This site poses a mixed chemical problem: aromatic and aliphatic side chains lie beside acidic loops, so a binder has to cover greasy surface while keeping nearby carboxylates paired or solvated. The target is a WhiB family redox-sensing transcriptional regulator from Streptosporangium, possibly just one domain of it. All structures and binding outcomes here are computed, and none has been measured.

Target sequence: MAIAAAIRTWHDDAECRGIDHYVFANDTEPLPDGRPRPPYDDEEAKRYCRRCPVRERCLKDALDRRDFHLTRGGLNSDELRAESRRRVRRAAAAR

Starting 64-residue minibinder: SEILRLVKKAAKAKSKKERIKLYKKIKKLSRKKIHKQSYLVDASEYFGYYMKAKKELKKLKKSQ

Predicted starting complex, target first:
């Protein structure tokens, strides 16, 4: 009897596996002692994405879903929104 | 589904006090769910609820 292989998704290959999800999100919640949280620095998240073997698929997934809550595929939330708008404009111009 | 139920209830709530209570609960539960997800993509929906709750609480606090 052959043991059935577990179904793998492209998410299993993502470099961000096992990393604190908050690394990829802007969180403005004050620190426990009441101090304001520093502005979000997306560079740590982008370092993981630059090494990620599925980065381009992740970016496509985020844009296809219009899911701009997190840094995905090398782009932070604001950059994802801008890229989405740019692709819509490019598609319209190509008509 | 529990968080979505709370979000719908908060949208229908008439009382400022009840809305604050519901969004505080949504925020707490969403944050907890974020930490439980294996894949970043699965956590994204909960980040959506979390950030919405924070935004709504800020608005309600400002109007006091």
């Amino acid at each position: 009897m052959a043991i059935a292989a577990a179904i793998r998704t492209w998410h299993d290959d993502a470099e961000c596996r096992g990393i604190d999800h908050y690394v990829f999100a802007n969180d403005t919640e004050p620190l426990p002692d009441g101090r304001p949280r520093p502005p979000y620095d997306d560079e740590e998240a982008k370092r993981y994405c630059r090494r990620c073997p599925v980065r381009e698929r992740c970016l496509k997934d985020a844009l296809d879903r219009r899911d701009f809550h997190l840094t995905r595929g090398g782009l932070n939330s604001d950059e994802l929104r801008a890229e989405s708008r740019r692709r819509v404009r490019r598609a319209a111009a190509a008509r | 589904s529990e968080i979505l139920r709370l979000v719908k209830k908060a949208a229908k709530a008439k009382s400022k006090k009840e809305r604050i209570k519901l969004y505080k609960k949504i925020k707490k539960l969403s944050r907890k769910k974020i930490h439980k997800q294996s894949y970043l993509v699965d956590a994204s929906e909960y980040f959506g609820y979390y950030m919405k709750a924070k935004k709504e609480l800020k608005k309600l606090k400002k109007s006091q």

Each round makes substitutions in the reference, meaning the best binder so far.

### Round 1: K54I

Binder K54, in helix 3, forms a salt bridge with target D27. With K54I, predicted engagement intensifies, and this becomes the reference. The isoleucine rests against target E29, while binder V41 loses target R72. Nonpolar contact with this loop may be worth more here than an exposed ion pair.

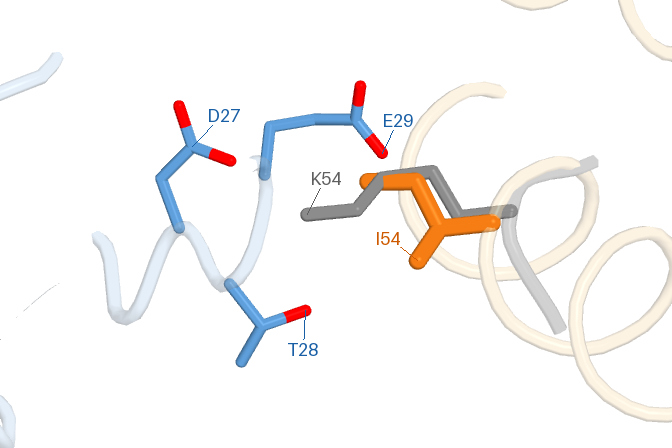
K54I is shown with the old side chain gray, the new one orange, and target D27, T28 and E29 blue. Throughout, dashed lines are the polar contacts of just the one model drawn; the text goes by what most predictions agree on, which may be fewer bonds.

### Round 2: H35F, F47V

Binder H35 (helix 2) touches target Y22, and F47 (helix 3) spans target H21, Y22, A25 and L70. The computed outcome is a steep decline. F35 keeps its partner, but V47 reaches only target H69 and L70, and binder I34 loses target Y22. Valine is probably too small for this patch, though neither substitution is isolated.

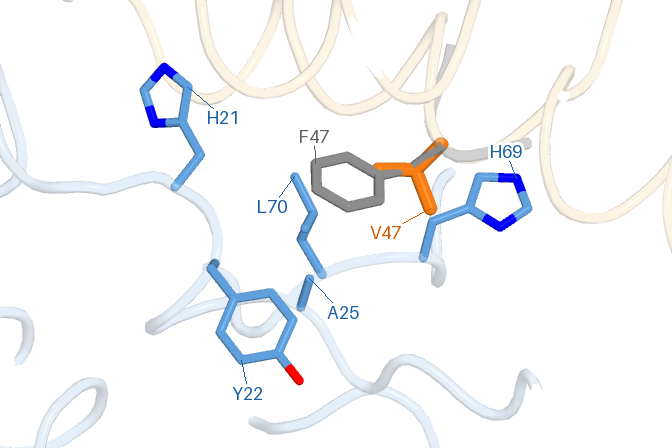
F47V is shown with target H21, Y22, A25, H69 and L70.

### Round 3: L40Q, G48L

In helix 3, binder L40 nestles among target C16, H21, F24 and L70, while G48 grazes target H69. The pair yields a binder predicted to grip far less firmly. No reliable bound structure emerges, so I can only suspect a buried amide, crowding from the new leucine, or both.

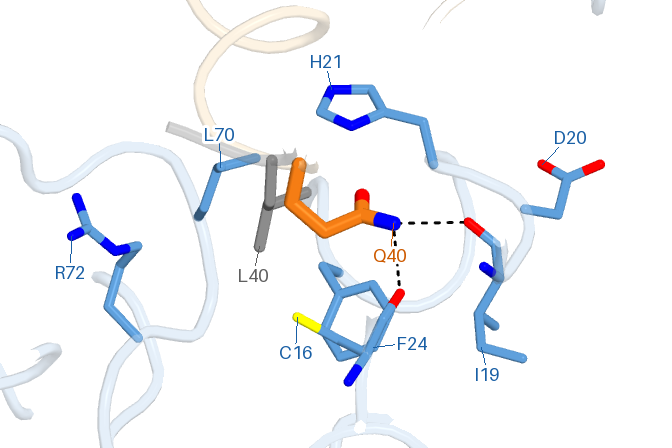
L40Q is shown with target residues including C16, H21, F24 and L70.

### Round 4: Y39H, Y50K

Binder loop residue Y39 contacts target H11, D12 and R17, and Y50 in helix 3 hydrogen-bonds to target D27. The prediction is that these substitutions strengthen binding, and both join the reference.

H39 keeps target H11 and a hydrogen bond to D12. K50 hydrogen-bonds to target Y22 and forms salt bridges with D27 and E29, and binder R31 now pairs with E29 too. Positive charge beside the acidic loop is a plausible explanation, but the histidine may contribute.

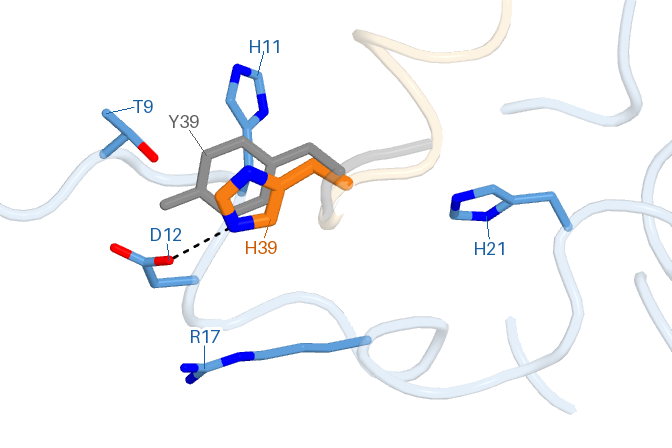
Y39H is shown with target residues including H11, D12 and R17.

### Round 5: K27R, I34Y

In helix 2, binder K27 pairs with target E29, and I34 lies against target H21 and Y22. Predicted affinity is badly compromised. R27 hardly reaches its partner, Y34 hydrogen-bonds to the target H21 backbone, and binder F47 trades target H21 and Y22 for D27 and H69. The tyrosine may displace neighboring packing, and the lost salt bridge could also matter.

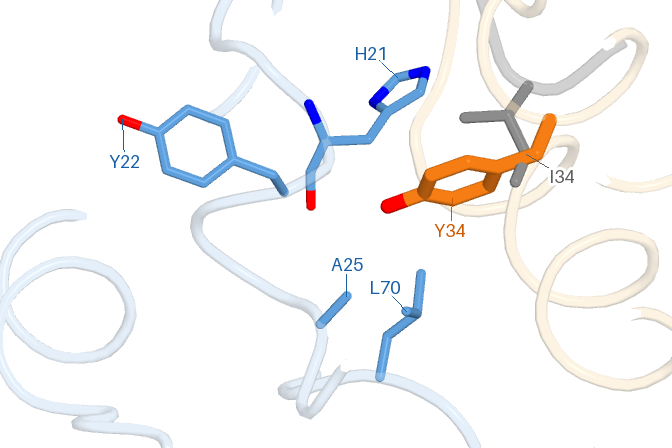
I34Y is shown with target H21, Y22, A25 and L70.

### Round 6: S38E, L40W, K50I

Binder loop residue S38 brushes target H21, L40 occupies the pocket by target F24, and K50 links target Y22, D27 and E29. Modelled engagement fades sharply, leaving no trustworthy pose. An overfilled pocket and less favorable charge are both candidate causes.

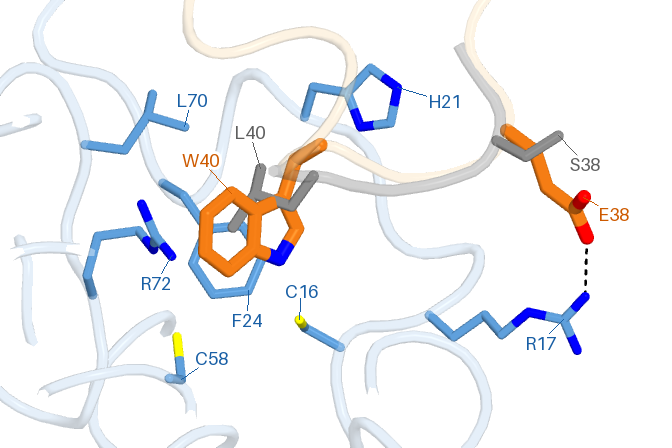
L40W and S38E are shown with target residues including C16, H21, F24 and L70.

### Round 7: A13S

Binder A13 sits in a loop with no stable target contact. The computed outcome is essentially no change, so the reference stays. Serine finds no partner either, which probably explains it.

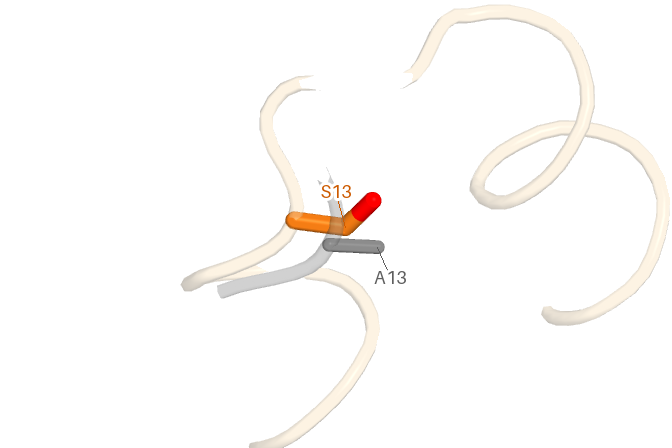
A13S is shown with no target residue close enough to draw.

### Round 8: G48S, K50W

Binder G48 lies near target H69, and K50 holds target Y22, D27 and E29. This variant is expected to grip much less firmly. S48 and binder M51 now contact target H69, and W50 leans on target Y22 and D27. The added packing apparently cannot replace lysine's salt bridges and hydrogen bond, although serine may carry its own cost.

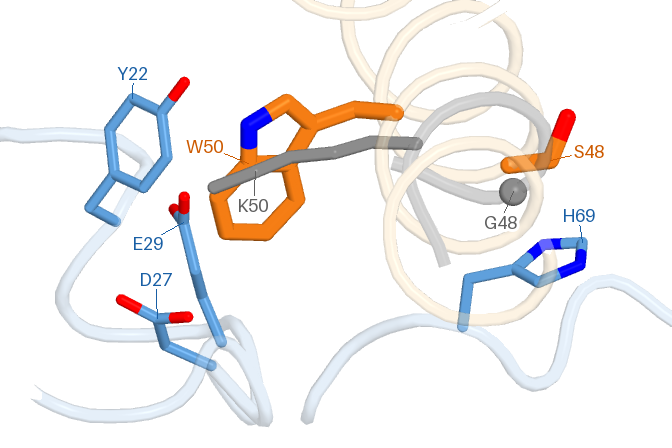
K50W and G48S are shown with target Y22, D27, E29 and H69.

### Round 9: K8R

Binder K8, in helix 1, has no lasting contact with the target. K8R is predicted to leave binding about the same and is not kept. Arginine also stays off the interface and preserves the charge, so presumably little changes.

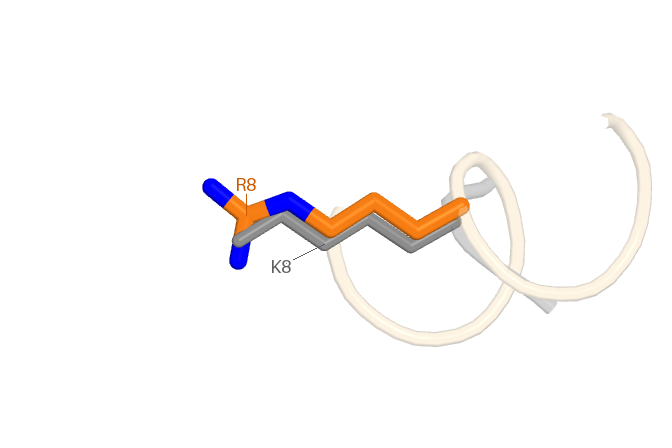
K8R is shown with no target residue within drawing range.

### Round 10: S38N, V41Y, F47L

Binder S38 skims target H21, V41 (helix 3) touches target W10 and H11, and F47 covers the patch around target Y22. Computed affinity is severely compromised. Without a dependable pose, contacts cannot explain why, though losing the ring at 47 or adding bulk at 41 could be responsible.

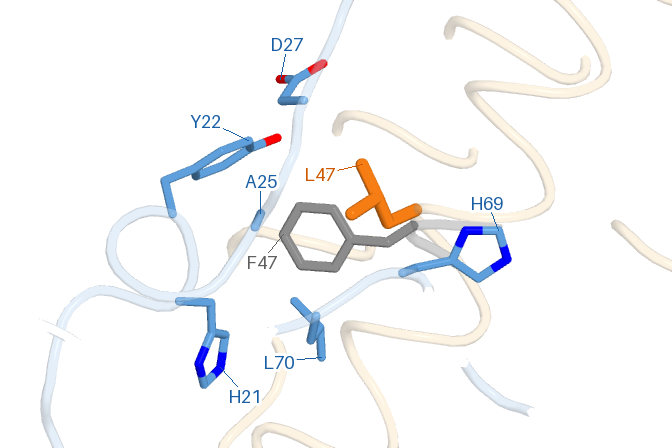
F47L is shown with target residues including H21, Y22, A25 and L70.

### Round 11: I34T, V41Q, F47W

Binder I34 and F47 share target H21 and Y22, while V41 meets target W10 and H11. Predicted engagement falls steeply, and the binder has no convincing placement. Shrinking one side chain and enlarging its neighbor may spoil their joint fit, but the glutamine cannot be excluded.

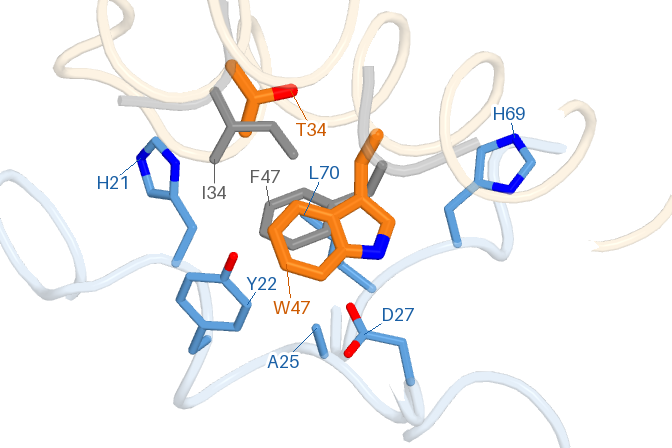
F47W and I34T are shown with target residues including H21, Y22 and L70.

### Round 12: I34H, L40H

Binder I34 and L40 both press against target H21, with L40 also reaching target C16, F24 and L70. The modelled outcome is a large decline, with the bound geometry uncertain. Polar imidazoles are probably poor replacements for aliphatic packing at one or both positions.

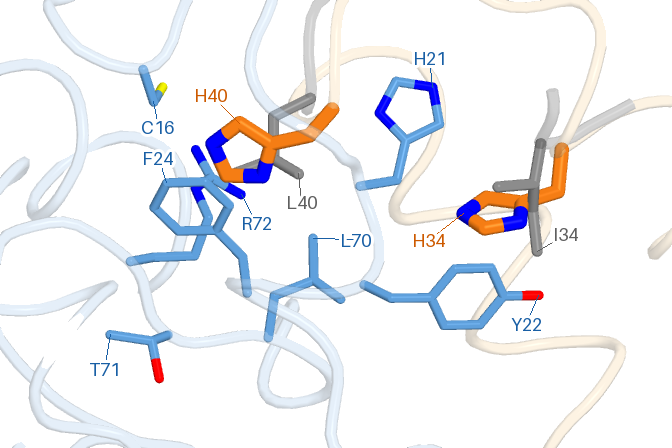
L40H and I34H are shown with target residues including C16, H21, Y22 and F24.

### Round 13: K12R, K16P, M51F

Binder K12 (helix 1) and K16 (helix 2) make no consistent target contact, and M51 (helix 3) only grazes target A25, N26 and H69. The resulting binder is predicted to grip more firmly, and all three substitutions enter the reference.

F51 settles against target N26, D27 and H69, while binder I54 loses target T28. R12 and P16 stay off the interface. The ring plausibly fills space that methionine covers loosely, but the other two could help through the fold.

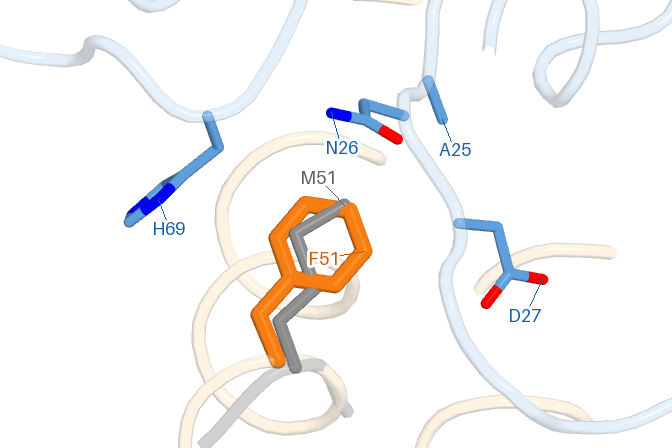
M51F is shown with target A25, N26, D27 and H69.

### Round 14: V41S, K58R, S63A

Along helix 3, binder V41 touches target H11, K58 brushes target T28, and S63 has no regular partner. Binding is expected to stay about level, so the reference stands. S41 hydrogen-bonds to target H11, while R58 and A63 add nothing. Binder L40 gains target R72 and binder H39 loses its hydrogen bond to target D12, perhaps an even trade.

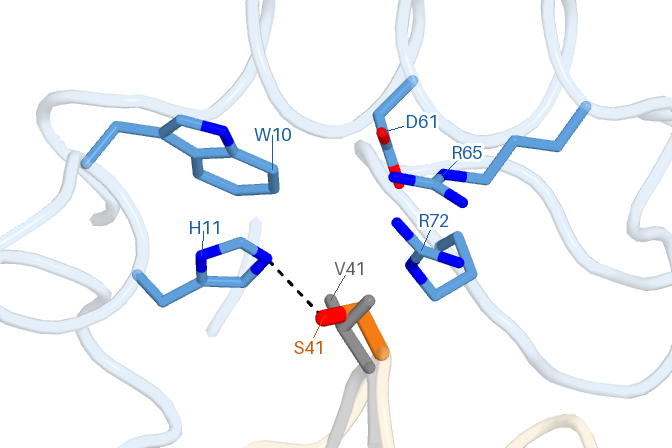
V41S is shown with target residues including W10, H11 and R72.

### Round 15: S38K, V41S

Binder S38 lightly touches target H21, and V41 rests on target H11. Predicted affinity is essentially unaltered, and neither substitution is kept. K38 forms a salt bridge with target D12, and S41 again hydrogen-bonds to target H11. These bonds may only repay the cost of shedding water.

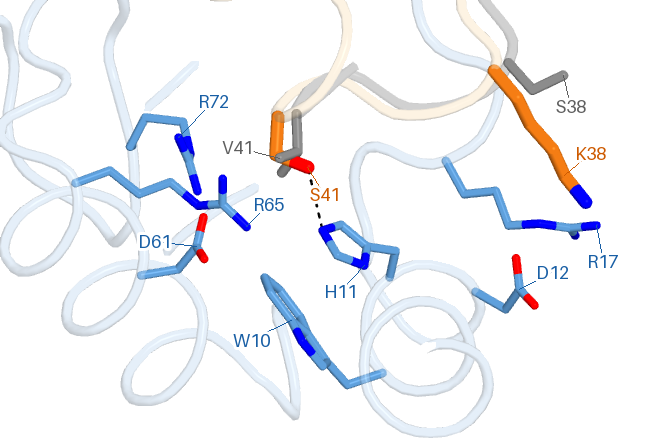
V41S and S38K are shown with target residues including H11, D12 and R72.

### Round 16: K27Y, R31V, F47I

Binder K27 and R31, both in helix 2, form salt bridges with target E29, and F47 spans target H21, Y22, A25 and L70. Computed engagement fades greatly. Y27 hydrogen-bonds to target E29, V31 loses contact, and I47 retains only target L70. Lost charge pairing and lost aromatic coverage could each account for it.

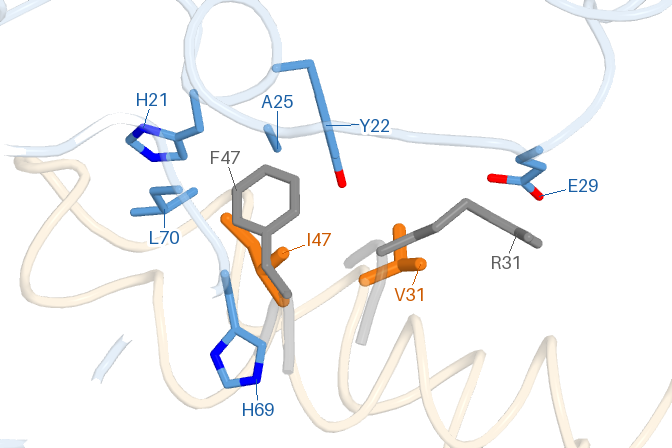
F47I and R31V are shown with target residues including Y22, E29 and L70.

### Round 17: S38K, S63A

Binder S38 sits at the edge of target H21, and S63 lies off the interface. The predicted outcome is no real change, so the reference holds. K38 again pairs with target D12, A63 stays free, and binder V41 gains target R72. This salt bridge seems to add little.

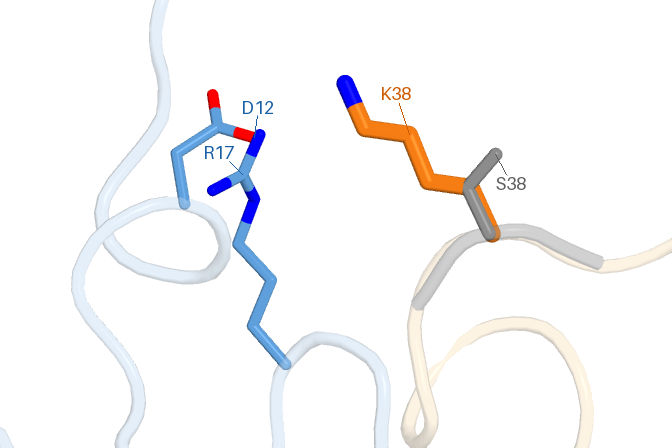
S38K is shown with target D12 and R17.

### What the target wants

The best design comes from round 13 and carries K12R, K16P, Y39H, Y50K, M51F and K54I. Its predicted binding is far better than the start's, with a confidently modelled interface.

Final sequence: SEILRLVKKAARAKSPKERIKLYKKIKKLSRKKIHKQSHLVDASEYFGYKFKAIKELKKLKKSQ

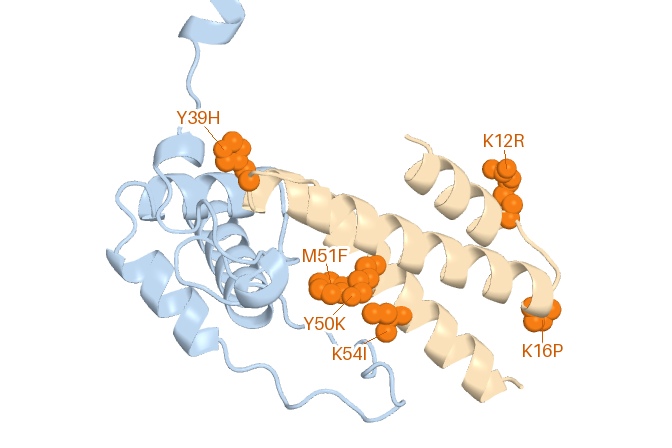
The final complex is shown with the target pale blue, the binder pale orange, and side chains that differ from the start as orange spheres.

The predictions favor a closely fitted hydrophobic center: binder I34 on target H21 and Y22, L40 among target C16, H21, F24 and L70, and F47 across target H21, Y22, A25 and L70. Around it, binder Q37, H39 and S44 hydrogen-bond to target H21, D12 and D67, respectively.

At the target's acidic D27 and E29 loop, they favor positive charge at binder positions 27, 31 and 50, alongside an aromatic at 51 and an aliphatic side chain at 54. Binder position 38 tolerates lysine and 41 tolerates serine, without predicted gain.

They argue against resizing the central residues, making them polar, or removing the positive charges facing that loop. Variants replacing binder G48 also fare poorly. All these losses come from combined substitutions, so the case against any single one remains an inference.